Here is our target, a bacterial RidA family protein: MTSKSLTKPMATYVHTRRVGSLLFVAGQGSRDPVTNAYAGVTRDSMGLVTAHDIAAQTAAVLANVERALKAEGLSRADLVDVTVFLTDMGEFQAMNEVWNEFFAATPAPTRTTVAVVRLPGDNFVEMKAIAAFPT

And here is our starting design, a minibinder of 71 residues: SASGMSEEEKKEFFEFLMDQMDNILKKYPDMGKKDRKRAKKQLKNDLEDAKEILSEELYEALKKYVYKRLQ

The site is made mostly of loops. In one of them, target M46 and L48 offer a hydrophobic surface to the binder's first two helices, with the charges of target R43 and D44 close by. Binder helix 1 also lies against target R31 and N36, helix 2 reaches the loop around target R118 and G121, and the start of helix 3 meets target M10.

The structures and binding changes we discuss all come from computation, not measurement. Each variant is built on the best design so far, which we call the baseline, and is compared with it. Substitutions are always in the binder.

## Variant 1: E12Y and D35F

We begin with two acidic residues turned aromatic. E12, in helix 1, grazes target N36, and D35, in helix 2, rests on target M46. If these substitutions are made, binding is likely to be far poorer, so we keep the starting design. The model cannot place this variant with confidence, which leaves no contacts to tell us which ring is the trouble.

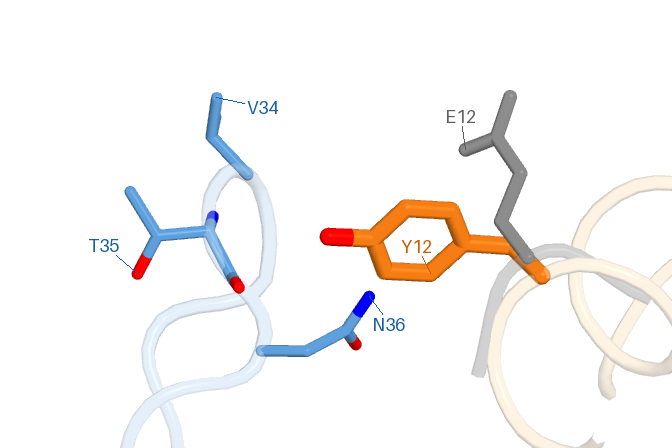
E12Y laid onto the earlier pose, with the old side chain gray, the new one orange, and target V34, T35 and N36 blue. These views use one predicted model apiece and draw its polar contacts as dashes; a bond that most other predictions lack is treated as absent in the text.

## Variant 2: F16L

F16, in helix 1, leans on target N36, and here its ring gives way to leucine. The predicted outcome is a less stable complex, and the baseline stays. Leucine still reaches N36, but other helix 1 contacts with target N36, R43 and G47 disappear. Perhaps a broad, flat side chain helps seat the whole helix.

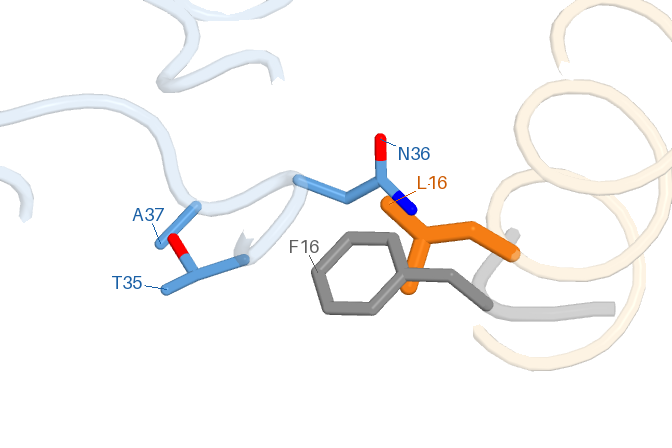
F16L beside target T35, N36 and A37.

## Variant 3: F13Y

One helical turn away, F13 sits against target R31 and N36. Tyrosine adds just a hydroxyl. The F13Y variant is predicted to bind the target better, and it becomes our baseline.

The ring keeps both partners. Elsewhere some hydrogen bonds are lost, while binder E52 meets target P120 and binder E56 gains a backbone hydrogen bond with target K8. A more polar ring plausibly suits arginine and asparagine neighbours, although we see no hydrogen bond from the hydroxyl itself.

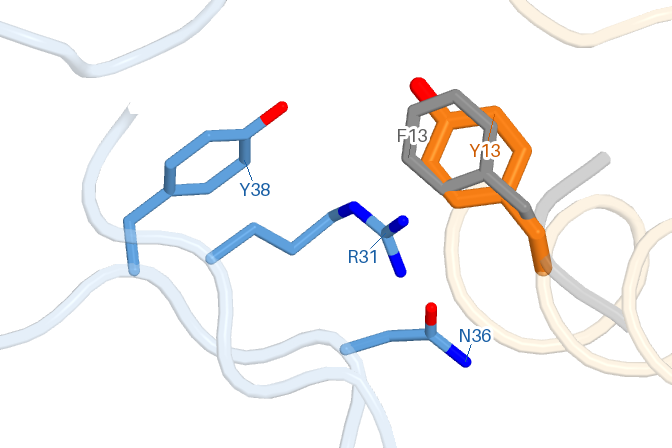
F13Y with target R31, N36 and Y38.

## Variant 4: D46Y

D46, in helix 2, holds its negative charge near that of target D122, and tyrosine is neutral. According to the prediction, the D46Y variant binds far worse than the baseline, so we set it aside. The tyrosine does touch D122 and hydrogen bonds to it, but the binder shifts and gives up packing against target R43, P120 and G121. Making room for the ring may cost more than relieving the repulsion gains.

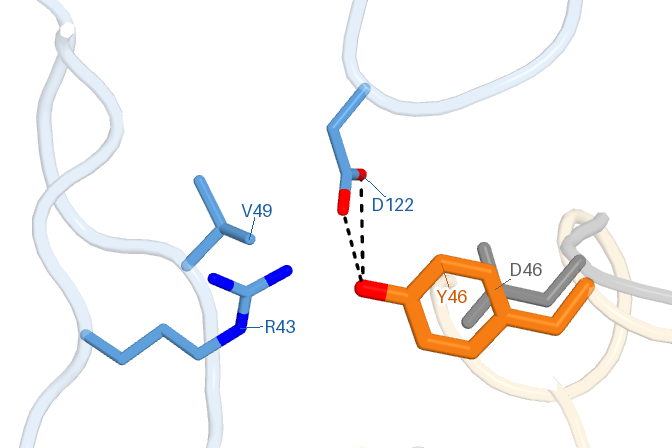
D46Y with target R43, V49 and D122.

## Variant 5: G4Q and Q42V

G4, in the opening loop, only brushes target H15. Q42, in helix 2, lies against target L48 and V49 and hydrogen bonds to the V49 backbone. Our model suggests that this pair greatly hinders recognition, and we keep neither. No reliable pose emerges. Valine's side chain cannot make glutamine's hydrogen bond, which makes it a suspect, but losing the flexible glycine could matter too.

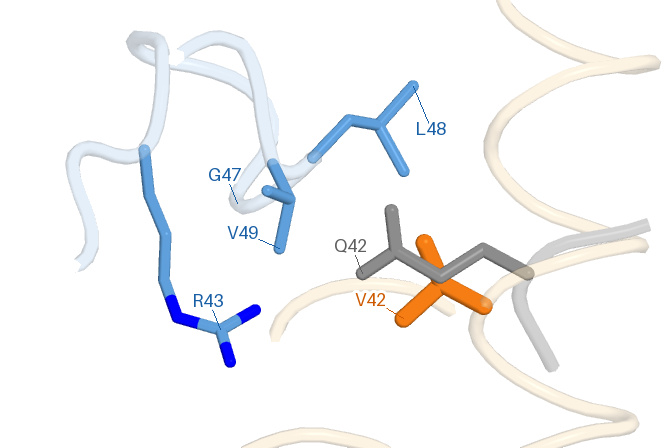
Q42V laid onto the earlier pose, near target R43, G47, L48 and V49.

## Variant 6: E12W and E57L

Now two glutamates at the rim become hydrophobic. E12 skims target N36, and E57, in helix 3, skims target T7. If both substitutions are made, binding is likely to be much poorer, so the baseline holds. Tryptophan settles on target T35 and N36, and leucine finds target L6, yet helix 1 loses packing at binder positions 13, 20 and 24. The new rim contacts seem to come at the expense of established ones.

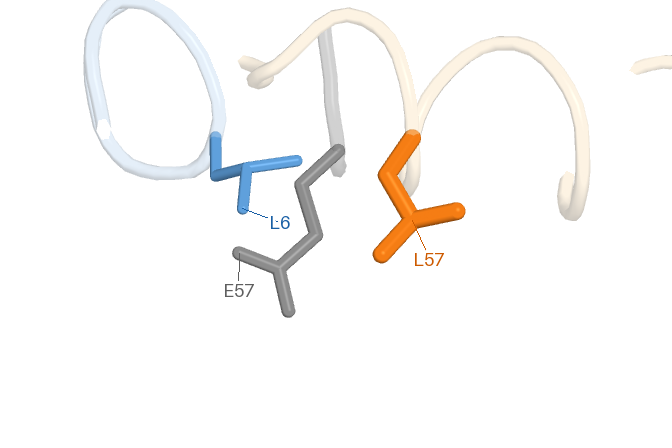
E57L beside target L6, with the old binder laid onto the new pose.

## Variant 7: E56P

E56, at the start of helix 3, touches target M10 and shares a backbone hydrogen bond with target K8. The computed outcome of E56P is a destabilized complex, and we leave it behind. Proline still meets M10, but the bond to K8 is gone. Proline has no amide hydrogen and constrains the backbone, and either property could explain that.

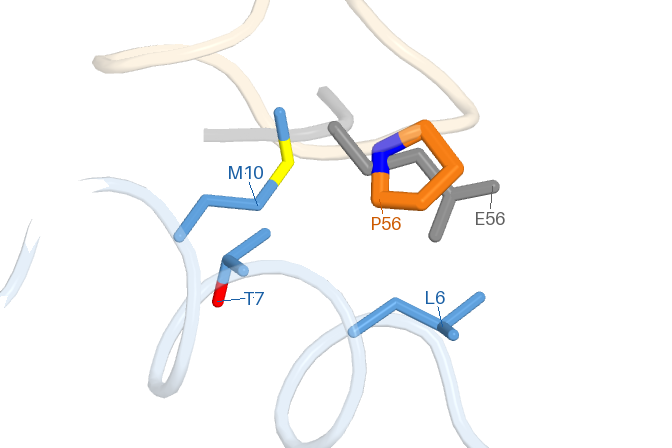
E56P with target L6, T7 and M10, the old binder laid onto the new pose.

## Variant 8: D35E

Here D35, resting on target M46, keeps its charge and grows by one methylene. The D35E variant is expected to bind far worse, so aspartate stays. The M46 contact survives, but binder R38 loses its salt bridge to target D44, and binder A39 comes off target L48. The fit around this loop appears sensitive even to a little extra length.

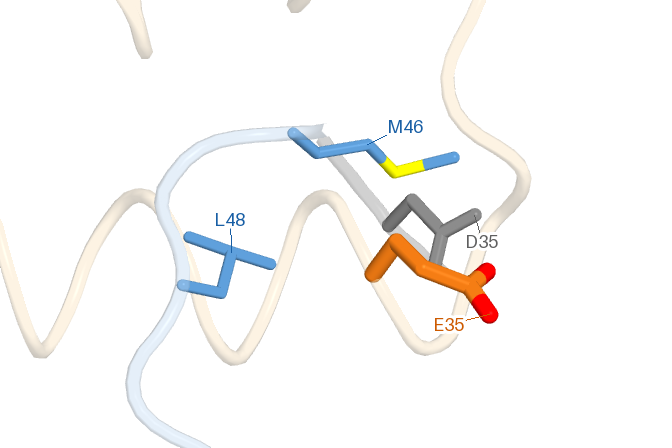
D35E beside target M46 and L48.

## Variant 9: D35A and K51E

Next we shorten D35, beside target M46, and reverse the charge of K51, a helix 2 residue lying on target M10. The prediction puts this variant far below the baseline, and it goes no further. Both new residues keep their partners, and only the backbone bond from binder E56 to target K8 is lost. The contacts hardly explain so large a drop.

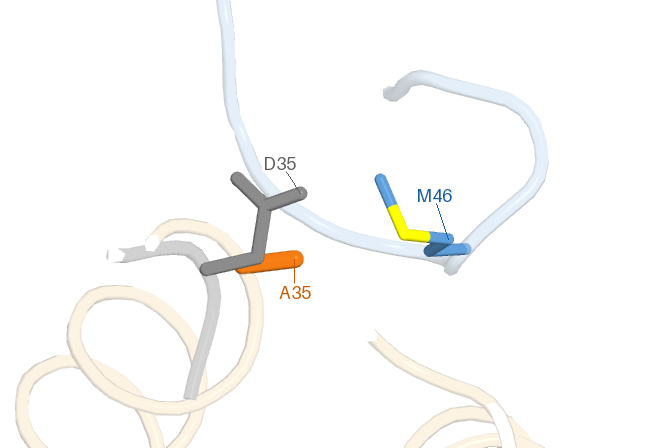
D35A beside target M46.

## Variant 10: Q20W

Q20, in helix 1, lies along target R43 and hydrogen bonds to it. Our model suggests that Q20W severely hinders recognition, so we retain glutamine. Without a trustworthy pose we can only infer the cause: a rigid indole may not fit where a slender, flexible amide does.

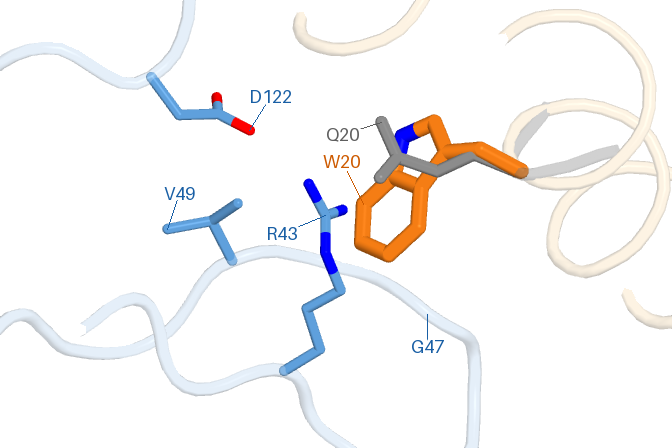
Q20W laid onto the earlier pose, among target R43, G47, V49 and D122.

## Variant 11: S3E

S3, in the opening loop, makes glancing contact with target Y13 and H15. If it becomes glutamate, binding is likely to be poorer, and the baseline stands. The new residue remains marginal, near target V14 and H15. Farther away, hydrogen bonds form while contacts with target P120 and G121 are lost, but nothing local accounts for the result.

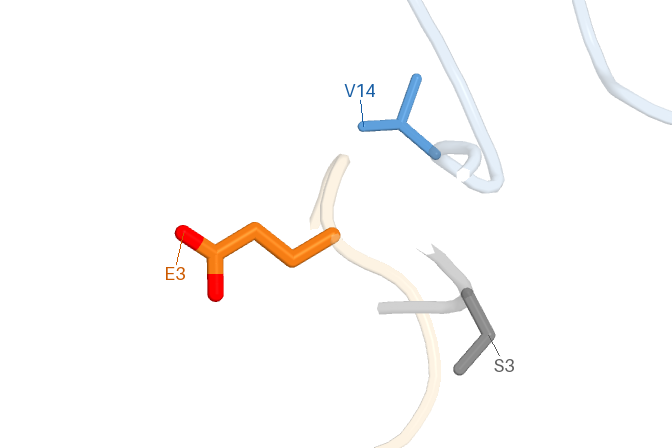
S3E near target V14, with the old binder laid onto the new pose.

## Variant 12: A2M and I24F

Both side chains grow here. A2, in the opening loop, just reaches target V14, while I24, in helix 1, nestles against target G47 and L48. The modelled outcome is a strongly destabilized complex, so we drop both. The binder's placement becomes uncertain. Phenylalanine may crowd the target loop, though we cannot separate its effect from methionine's.

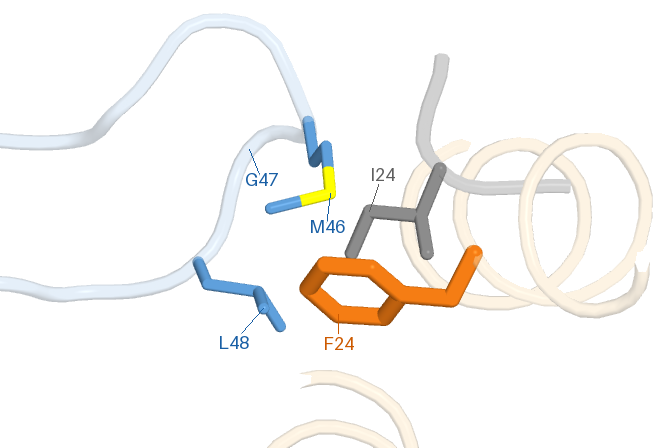
I24F with target M46, G47 and L48.

## Variant 13: L54N

L54 sits in the loop between helices 2 and 3, lightly touching target M10. The L54N variant is predicted to bind worse, and leucine stays. Asparagine only brushes target P9 and M10, while the nearby binder residues E52 and E56 lose their links to target P120 and K8. Leucine may help shape this turn for its neighbours.

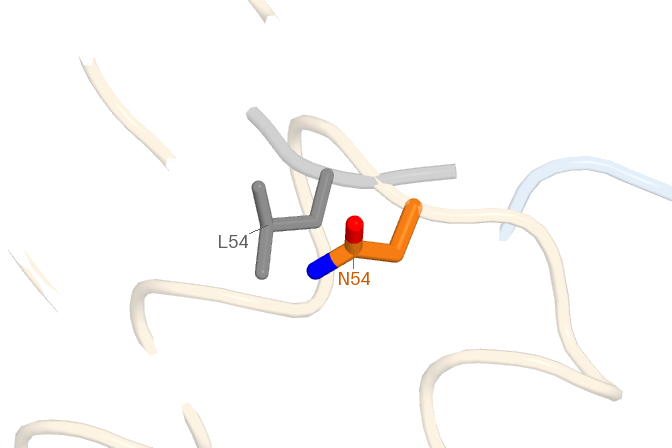
L54N, with no target residue close enough to be drawn.

## Variant 14: F16W and D49A

We enlarge F16, on target N36, and trim D49 in helix 2. That aspartate forms a salt bridge with target R118, touches target P120 and G121, and hydrogen bonds to the G121 backbone. According to the prediction, this variant binds better than the baseline, and we carry both substitutions forward.

Tryptophan spans target N36 and Y38, while alanine keeps the P120 contact. Binder Q42 and N45 gain hydrogen bonds to target D122 and G121, although binder Q20 lets go of target R43. A benefit from the larger ring would agree with what we saw for F16L, but neither substitution is tested alone, so the credit belongs to the pair.

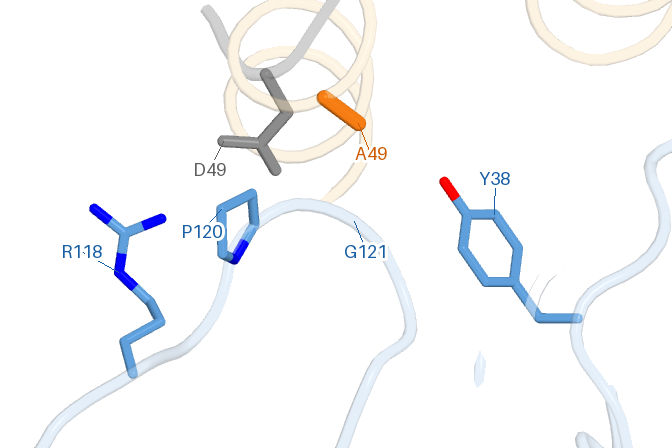
D49A with target Y38, R118, P120 and G121.

## Variant 15: R69Q

R69, late in helix 3, has no lasting contact with the target, and glutamine removes its charge. Our model suggests that R69Q leaves recognition about the same, so the baseline is unchanged. Glutamine finds no steady partner either, as we might expect away from the interface.

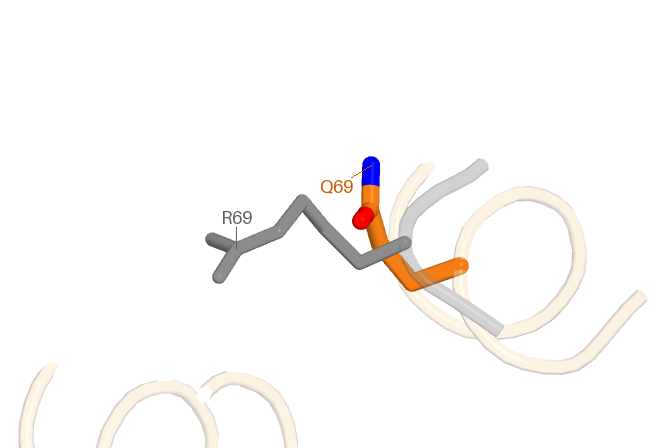
R69Q, with no target residue near enough to be drawn.

## Variant 16: D46Y and I53L

Tyrosine again replaces D46 beside target D122, now with leucine replacing I53, which grazes target R31 from the end of helix 2. With these substitutions, binding is likely to be poorer, and we adopt neither. Tyrosine hydrogen bonds to target R43 and D122, and leucine has no steady partner. Once more the binder shifts, this time losing contacts with target G47, L48 and A11. Seeing a shift in both D46Y variants suggests that the ring is hard to accommodate.

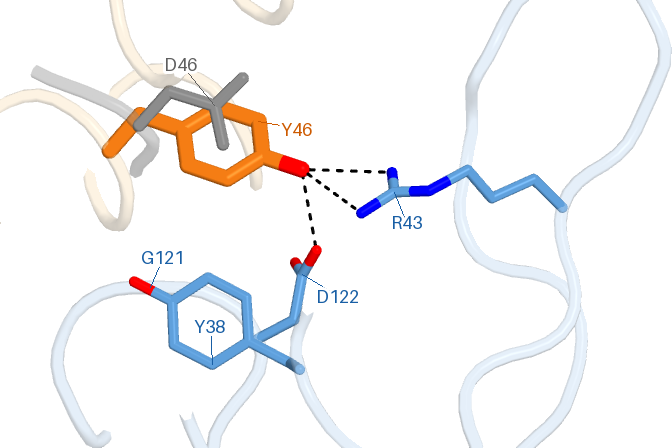
D46Y among target Y38, R43, G121 and D122.

## Variant 17: E56K

We reverse the charge of E56, which now touches target K8 and M10 and still has its backbone bond to K8. The predicted outcome is an essentially unchanged complex, so we stay with glutamate. Lysine loses the packing against K8 but preserves the backbone bond and the M10 contact. Taken with E56P, this suggests that the backbone matters more here than the charge.

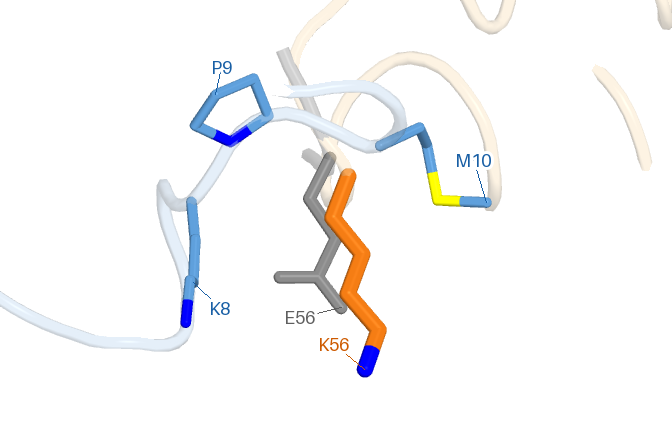
E56K beside target K8, P9 and M10.

## Variant 18: I53G and E60K

I53 lightly touches target R31, and E60, in helix 3, lightly touches target M10. The variant with glycine and lysine at these positions is expected to bind worse, and we pass over it. Neither new residue holds a target contact, and binder Q42 trades its hydrogen bond to target D122 for one to the target G47 backbone. Glycine may loosen the end of helix 2, though the charge reversal could also contribute.

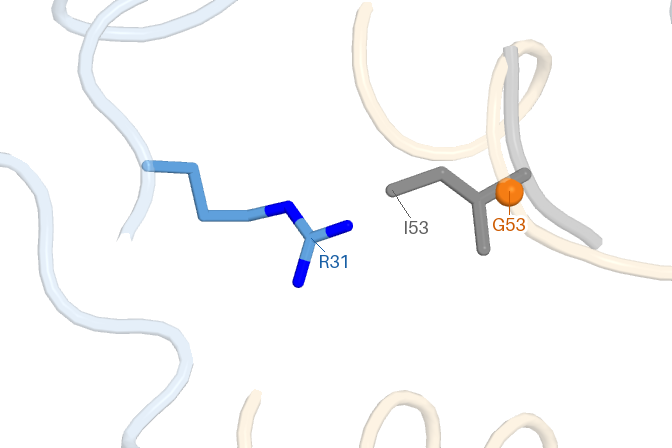
I53G near target R31.

## What the target asks of a binder

Our best design is variant 14, carrying F13Y, F16W and D49A: SASGMSEEEKKEYFEWLMDQMDNILKKYPDMGKKDRKRAKKQLKNDLEAAKEILSEELYEALKKYVYKRLQ

It is predicted to bind far better than the starting design, and the model is confident about its interface.

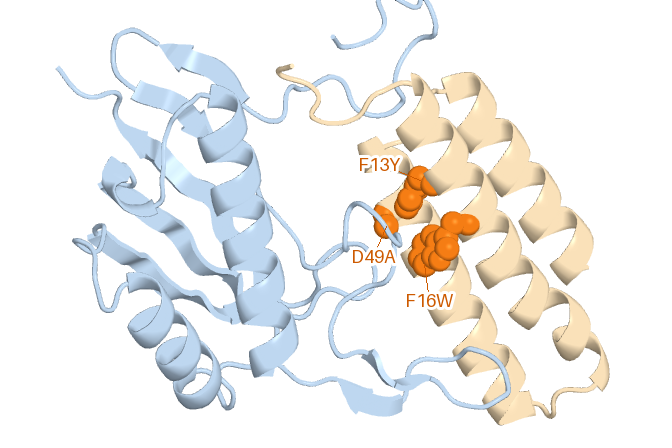
The final complex, with the target pale blue, the binder pale orange, and side chains that differ from the start as orange spheres.

So what do the predictions favor? On helix 1, they favor aromatic rings: tyrosine at 13 against target R31 and N36, and tryptophan at 16 across target N36 and Y38, the latter paired with a small alanine at helix 2 position 49 against target P120.

Around target M46 and L48, they favor the original fit, with aliphatic I24, short acidic D35 and small A39 on the binder. Binder R38 supplies a positive charge for target D44, and binder Q42 an amide that bonds to target V49 and D122. At target M10, binder K51 and Y59 provide packing, while the backbone at binder positions 51, 54 and 56 pairs with the target's own. Position 56 accepts either charge, and position 54 does better with leucine than asparagine.

The predictions argue against proline at 56, bulky rings at 20 and 46 and, less certainly, rings at 12 and 24. Above all, they favor preserving the binder's seat across these loops, since a new contact often fails to make up for the ones it displaces.